Target, a STAS/SEC14 domain-containing protein from Polyangium: MRVGGHDIDVETPDLLILRIRREIFPADAEAFGAAMKAQTRGGTAFILSLIEGEIAMSATSRKAFIEAMRGIPRLVNAVVGASFGSRVLAQLVATAARVLARTGFDLAFFDDEPSARAWLRAQGCVACGAPSGPDRSSGLS

Starting binder, a nanobody (VHH): QVQLVESGGGLVQAGGSLRLSCAASGSIFRSDPPGWYRQAPGKQRELVAAILNEDYIYYADSVKGRFTLSRDNAKNTVYLQMNSLKPEDTAVYYCNVLERGLYWGQGTQVTVSS

The predicted pose of the binder on its target:
């Protein structure tokens, strides 16, 4: 699903995938927070964030995100492809979520998607443990 | 294009004080006032102080009680008052805003000697 210049996808049962491009406007941030809340399972939201280029997020956008995701007890966000500047932004947003919304916010950065998924699996993400390709079918399930 | 101008760095003896200034252009400052970051030789750039909302200013643990972030909205300027400076505060100090992406200028050098 496209939201502004970004994409939001769900991998059942419990993974939200964000493809983030450039600036996150207030409406985009609101949609991200709402999607994270809708995908919260057992008190935890598992997020795979795929960053394309430098991202930006105004104070207004950060406020919209915090209000939309308020109430999530734990958020686990694996970030792939973040430049140094994008890491600084992500860390500030996580700090704001911890302080202002009192969310248990676990944030980690990775160079590749497989490493990010392995980390999410270790945090309890079910969708991250057993990828099924289109040509992969098994009578063992 | 965001224009941010850091000033106020210099050489100071341990225990001394400096005040850094960051002037931002135009409407950017009104929506997202700049935060302060620093990079010491051989270290990664770290967040020093930032306004999280109207009621909360974040400070890194290493500077709490010694540094104070303030703002002058009429001048589109944030200040970092640095007191009781230590040699470990020696770094290039940068201000930045998140609204238009991260733009890192040349910064202002702070050197604290024994």
């Amino acid at each position: 699903m496209r939201v502004g210049g970004h994409d939001i996808d769900v991998e059942t049962p419990d993974l939200l995938i964000l493809r983030i491009r450039r600036e996150i406007f207030p409406a985009d941030a609101e949609a991200f927070g709402a999607a994270m809340k809708a995908q919260t399972r057992g008190g935890t939201a598992f997020i795979l964030s795929l960053i394309e280029g430098e991202i930006a997020m105004s104070a207004t956008s950060r406020k919209a995100f915090i209000e939309a995701m308020r109430g999530i007890p734990r958020l686990v966000n694996a970030v792939v492809g973040a430049s140094f500047g994008s890491r600084v932004l992500a860390q500030l947003v996580a700090t704001a979520a911890r302080v202002l919304a009192r969310t248990g916010f676990d944030l980690a950065f990775f160079d590749d998607e497989p490493s990010a998924r392995a980390w999410l699996r270790a945090q309890g993400c079910v969708a991250c443990g057993a990828p099924s390709g289109p040509d992969r079918s098994s009578g063992l399930s | 294009q965001v224009q941010l101008v850091e000033s106020g760095g210099g050489l100071v003896q341990a225990g001394g004080s400096l005040r850094l200034s960051c002037a931002a252009s135009g409407s950017i400052f009104r929506s997202d006032p700049p935060g302060w970051y620093r990079q010491a030789p051989g270290k990664q750039r770290e967040l020093v102080a930032a306004i999280l909302n109207e009621d909360y200013i974040y400070y890194a643990d290493s500077v709490k009680g010694r540094f104070t972030l303030s703002r002058d909205n009429a001048k589109n300027t944030v200040y970092l008052q640095m007191n009781s400076l230590k040699p470990e505060d020696t770094a290039v100090y940068y201000c930045n805003v998140l609204e238009r992406g991260l733009y890192w200028g040349q910064g202002t050098q702070v050197t604290v000697s024994s």

Numbering is sequential along each chain, not by an antibody scheme. The site is a largely hydrophobic helical surface, from target Phe84 to Leu100, beside a loop around Met57 and a helix carrying Arg62. The binder's framework covers Phe84 and Val88, CDR2 lies toward Leu100, CDR1 meets Arg62, and CDR3 spans the loop and the hydrophobic surface. All structures and binding effects here are computed, not measured, and may be mistaken.

## Variant 1: G101S/L102E

In CDR3, Gly101 grazes target Ile55 and Ala56, and Leu102 rests on target Gly85. Replacing both gives a predicted loss, and the starting design stays. The variant cannot be placed reliably on the target. A charge at 102 may suit the nonpolar surroundings poorly, though the serine could also contribute.

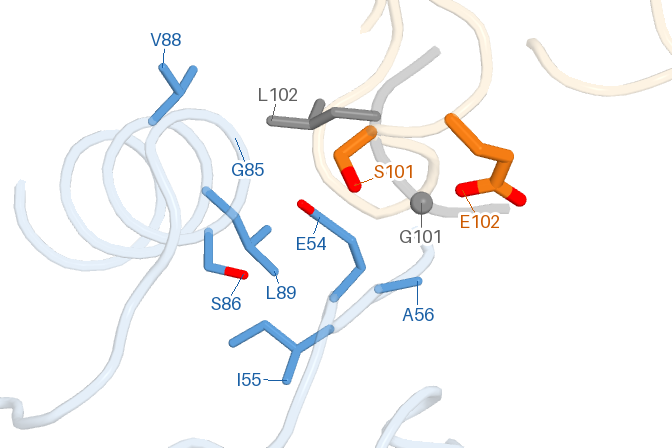
G101S/L102E laid onto the earlier pose near target Ile55, Ala56 and Gly85, with old side chains gray, new ones orange and target residues blue. Each close-up shows one of several predicted models, with close polar atoms joined by dashes; the text counts only contacts that most of the models share.

## Variant 2: N53D/G101I/L102I

The same two CDR3 positions become isoleucine, and CDR2 Asn53, which touches target Leu100, becomes aspartate. The result is a predicted gain, and all three edits carry forward.

Asp53 still meets Leu100, Ile101 lies against target Ala56, and Ile102 reaches Val88 and Leu89. Binder Arg100 gains a backbone-to-backbone hydrogen bond with target Met57, while binder Asp32 and Glu99 leave Ala59 and Ser58. Better hydrophobic coverage by CDR3 is plausible, but no edit is isolated.

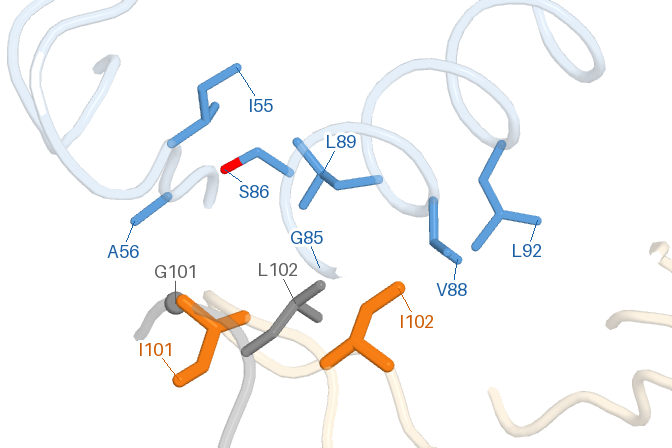
G101I/L102I beside target Ala56, Val88 and Leu89.

## Variant 3: L52M/E54G/Y56K

In CDR2 of the best design so far, Leu52 contacts target Ala96 and Val99, Tyr56 covers Val99 and Leu100, and Glu54 has no lasting partner. A large predicted loss follows, and the edits are dropped. No dependable pose emerges. One possible cost is trading an aromatic ring for a charge over hydrophobic residues.

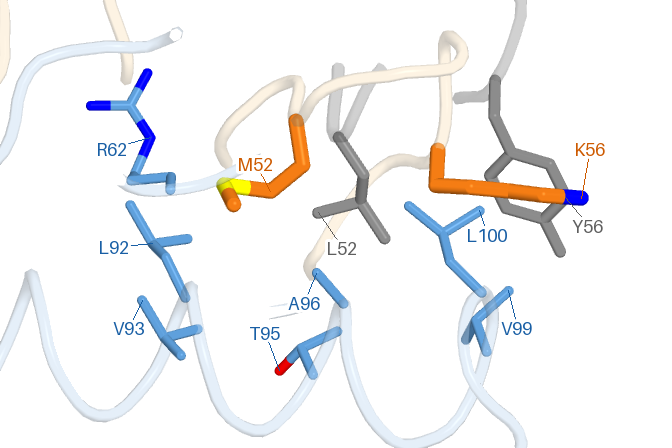
L52M/Y56K near target Ala96, Val99 and Leu100.

## Variant 4: L52I/D53F/N96Q

Binder Leu52 sits on target Ala96 and Val99, Asp53 touches Leu100, and CDR3 Asn96 brushes Val88. Predicted binding is essentially unchanged, so nothing is kept.

Ile52 meets target Thr95 and Ala96, Phe53 spans Lys63 and Leu100, and Gln96 skims Leu92. Binder Ser31 adds a backbone hydrogen bond to target Arg62. The edits may be individually neutral or may cancel out.

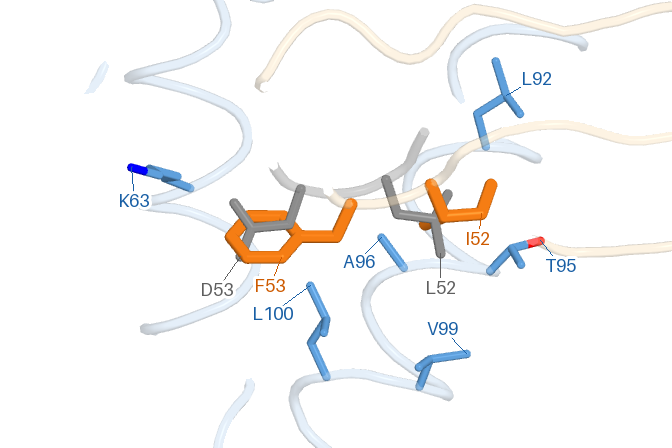
L52I/D53F with target Lys63, Thr95, Ala96 and Leu100.

## Variant 5: L52M

Binder Leu52, against target Ala96 and Val99, now changes alone. Methionine brings a predicted loss, and leucine stays. Met52 touches target Leu92, Thr95 and Ala96, so it does reach the helix. A compact, branched side chain probably fits here at less cost than a long, flexible one.

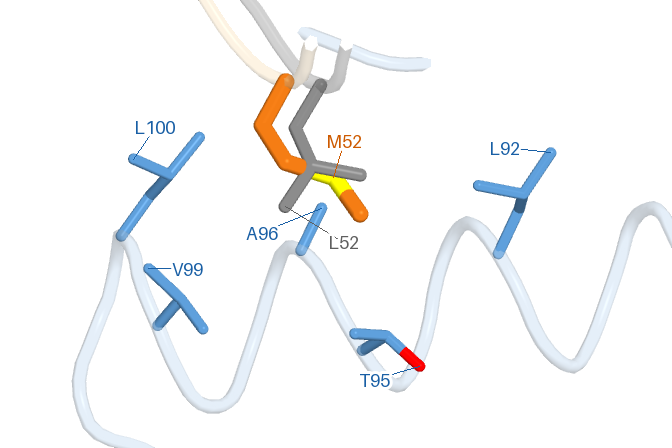
L52M among target Leu92, Thr95, Ala96 and Val99.

## Variant 6: E54G

CDR2 Glu54 makes no persistent contact with the target. Removing its side chain yields a predicted gain, and this becomes the best design so far.

Gly54 only grazes target Leu100, but its neighbours benefit: Leu52 picks up target Thr95, and Asp53 settles against Arg62 in a salt bridge. Glycine may let the loop turn more favorably, or removing an adjacent negative charge may help position Asp53.

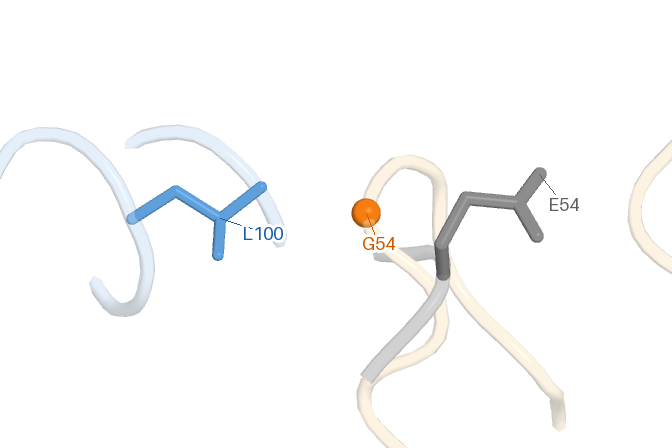
E54G near target Leu100, with the old binder laid onto the new pose.

## Variant 7: F29L/D32N

In CDR1, Phe29 has no stable target contact, and Asp32 by now only brushes target Arg62. The pair is a predicted gain and is retained. Neither Leu29 nor Asn32 holds a steady contact, so the interface offers no clear explanation.

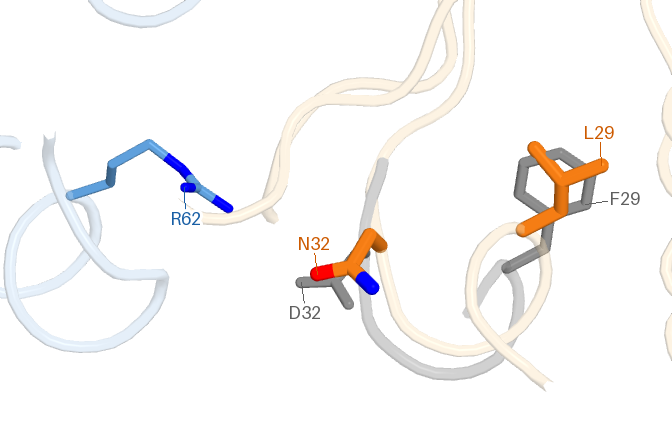
F29L/D32N with target Arg62.

## Variant 8: L52M/R100G

Binder Leu52 lies on target Thr95 and Ala96. Binder Arg100 runs along target Glu23, Ala56 and Ser58, forming a salt bridge to Glu23 and a backbone bond to Met57. Together the edits give a predicted loss and are set aside.

Gly100 keeps only the backbone bond, and Met52 shifts to target Leu92 and Thr95. At target Arg62, binder Pro33 gains contact and Glu99 loses its backbone hydrogen bond. The missing salt bridge may matter, but L52M alone is already unfavorable in variant 5.

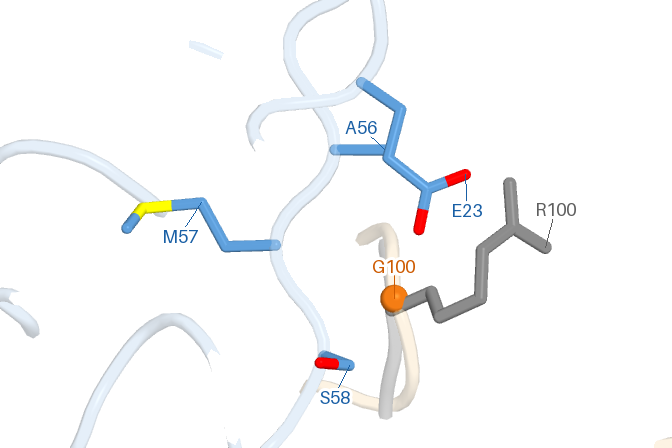
R100G beside target Glu23, Ala56, Met57 and Ser58.

## Variant 9: L52Y/I101Y

Tyrosines replace binder Leu52, on target Thr95 and Ala96, and binder Ile101, on target Ala56. The predicted loss is large, and neither is kept. Tyr52 touches target Leu92 and Thr95, Tyr101 touches target Glu54 and Ala56, and binder Asp53 no longer presses against Arg62. Extra bulk may displace CDR2, although either ring could be responsible for the loss.

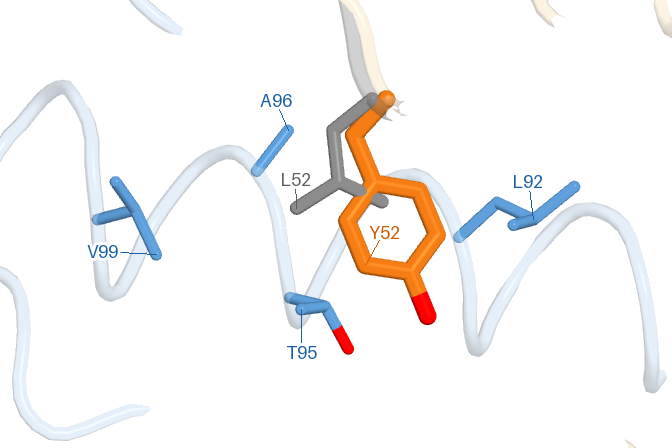
L52Y against target Leu92, Thr95, Ala96 and Val99.

## Variant 10: A50D/E99Q/R100I

CDR2 Ala50 lightly touches target Leu92. In CDR3, Glu99 has a backbone hydrogen bond to target Arg62, and Arg100 engages Glu23 and the Met57 loop. This variant shows a large predicted loss and is discarded. Its pose is uncertain; placing a charge by Leu92 and removing the Glu23 salt bridge are both possible causes.

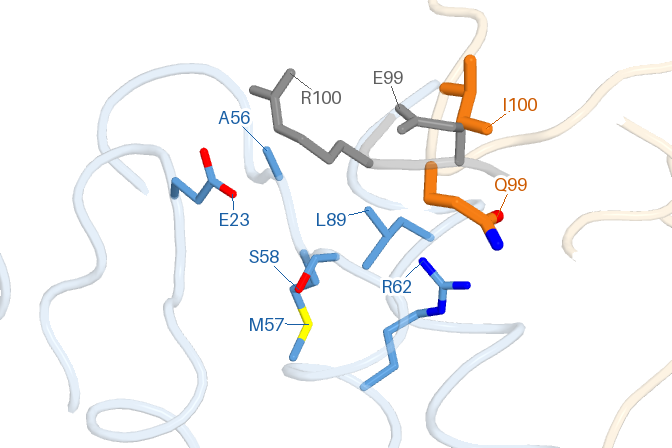
E99Q/R100I laid onto the earlier pose near target Glu23, Met57 and Arg62.

## Variant 11: E99Y/R100G/I101G

Three consecutive CDR3 residues change: Glu99, bonded to target Arg62; Arg100, paired with target Glu23; and Ile101, resting on target Ala56. The outcome is a large predicted loss, leaving the best design so far in place. No trustworthy pose results. Adjacent glycines remove the side chains facing the target loop and probably make CDR3 floppier.

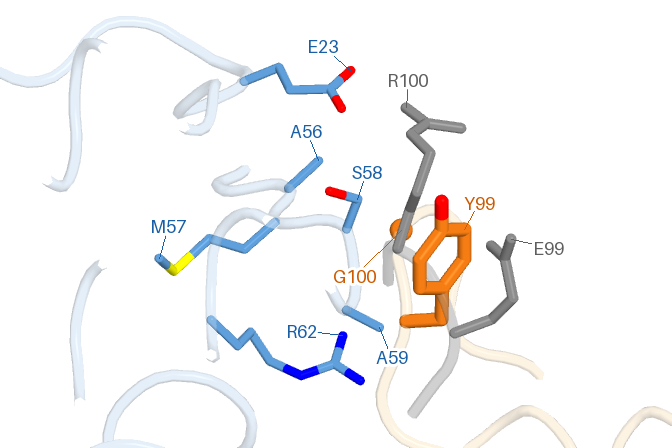
E99Y/R100G laid onto the earlier pose near target Glu23, Ser58 and Arg62.

## Variant 12: G54D/Y58F/E99Y

Binder Gly54 grazes target Leu100, Tyr58 lies on Thr95, and Glu99 makes its backbone bond to Arg62. The combination amounts to a predicted loss and is not adopted.

Asp54 contacts Leu100, while Phe58 and Tyr99 preserve the old interactions. However, binder Leu52, Asp53 and Arg100 lose packing against target Thr95, Arg62 and Ala56, respectively. The first two contacts arrived with Gly54, which makes G54D a suspect.

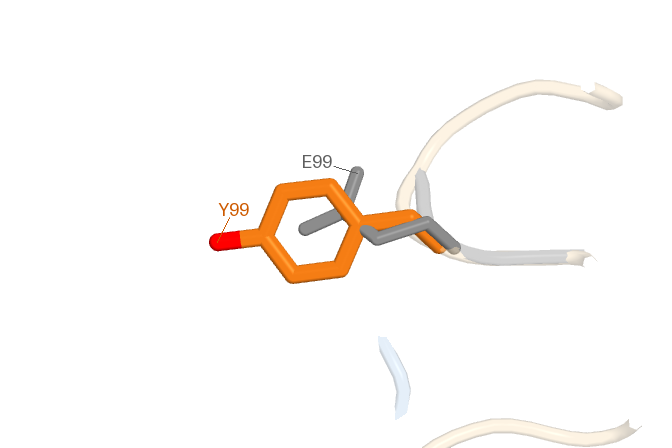
E99Y, with no target residue close enough to draw.

## Variant 13: D53T

Binder Asp53 lies against target Arg62 and pairs with its charge. Threonine alone causes a large predicted loss, so aspartate remains. Thr53 touches target Leu100 instead, and binder Leu52 adds Leu92. The salt bridge appears to be worth more than this packing. That fits variant 4, which tolerates D53F before the bridge has formed.

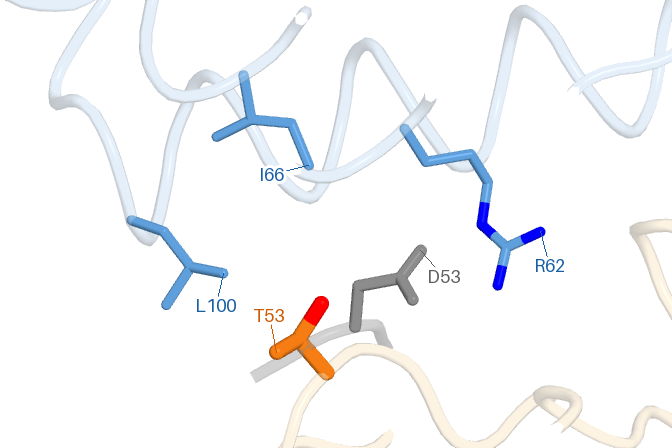
D53T with target Arg62, Ile66 and Leu100.

## Variant 14: P34A/L52I/E99Y

CDR1 Pro34 has no regular target contact, binder Leu52 meets target Thr95 and Ala96, and binder Glu99 has its backbone bond to Arg62. A predicted gain results, and all three edits are kept.

Ile52 retains both partners, while Ala34 and Tyr99 make no sustained contact. Binder Asn32 now hydrogen-bonds to target Arg62, Pro33 leans on that arginine, and Asp53 reaches Ile66, although Arg100 leaves Ala56. The loops may close better around Arg62, but no single edit can be credited.

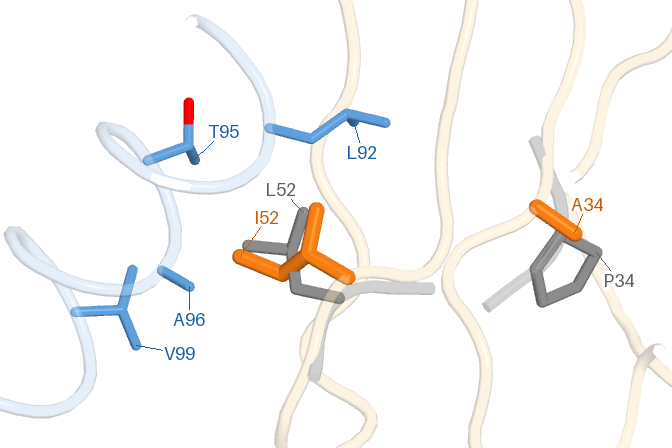
P34A/L52I with target Leu92, Thr95, Ala96 and Val99.

## Variant 15: G54D

Binder Gly54, just in reach of target Leu100, becomes aspartate. This single edit produces a large predicted loss, and glycine stays. Asp54 finds no steady partner, binder Asp53 loses its Arg62 salt bridge and Ile66 contact, and binder Ile102 lifts off target Gly85. As in variants 6 and 12, an acid here seems to disturb its neighbour, through either charge or reduced backbone freedom.

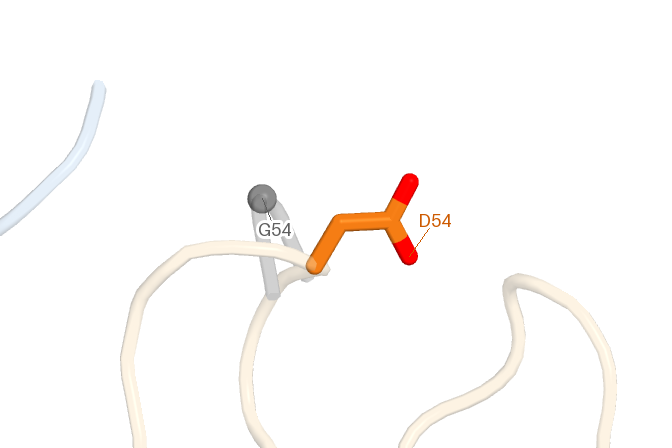
G54D, with the old binder laid onto the new pose and no target residue close enough to draw.

## The final design and what the target wants

The overall best is variant 14: QVQLVESGGGLVQAGGSLRLSCAASGSILRSNPAGWYRQAPGKQRELVAAIIDGDYIYYADSVKGRFTLSRDNAKNTVYLQMNSLKPEDTAVYYCNVLYRIIYWGQGTQVTVSS

It carries F29L/D32N/P34A/L52I/N53D/E54G/E99Y/G101I/L102I and shows a large predicted gain over the start, with a confidently modelled interface.

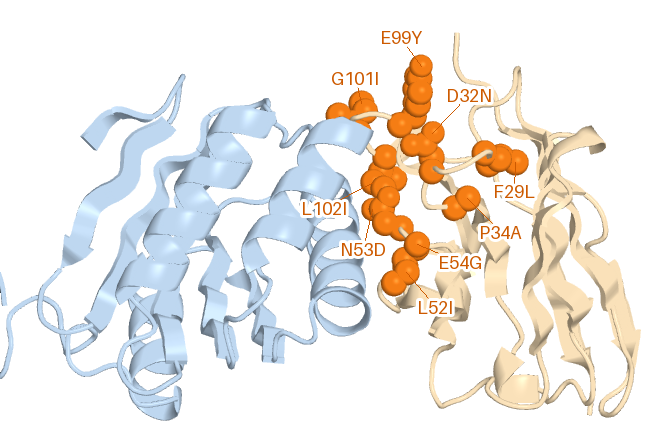
The final complex, target pale blue and binder pale orange, with side chains that differ from the start as orange spheres.

The predictions favor hydrophobic coverage of the target's helical surface. Binder Tyr37, Arg45 and Trp104 cover target Phe84 and Val88, and binder Leu98 meets Arg62, Leu89 and Leu92, though these four positions are never varied. Branched side chains appear to suit binder 52, on Thr95 and Ala96, and binder 102, on Gly85, Val88 and Leu89. Binder Tyr56 and Tyr58 lay aromatic rings on Val99 and Thr95.

At the polar edge, the predictions favor complementary charges. The clearest case is binder Asp53 against target Arg62, with glycine at 54 and support from Asn32 and Pro33. Binder Arg100 pairs with target Glu23 and bonds to the Met57 backbone while Ile101 covers Ala56, although that evidence comes only from combined edits.

Single edits argue against methionine at binder 52, threonine at 53 and an acid at 54. Less certainly, the predictions also disfavor tyrosines together at 52 and 101, glycines at 100 and 101, and new charges facing the hydrophobic surface at 50, 56 or 102.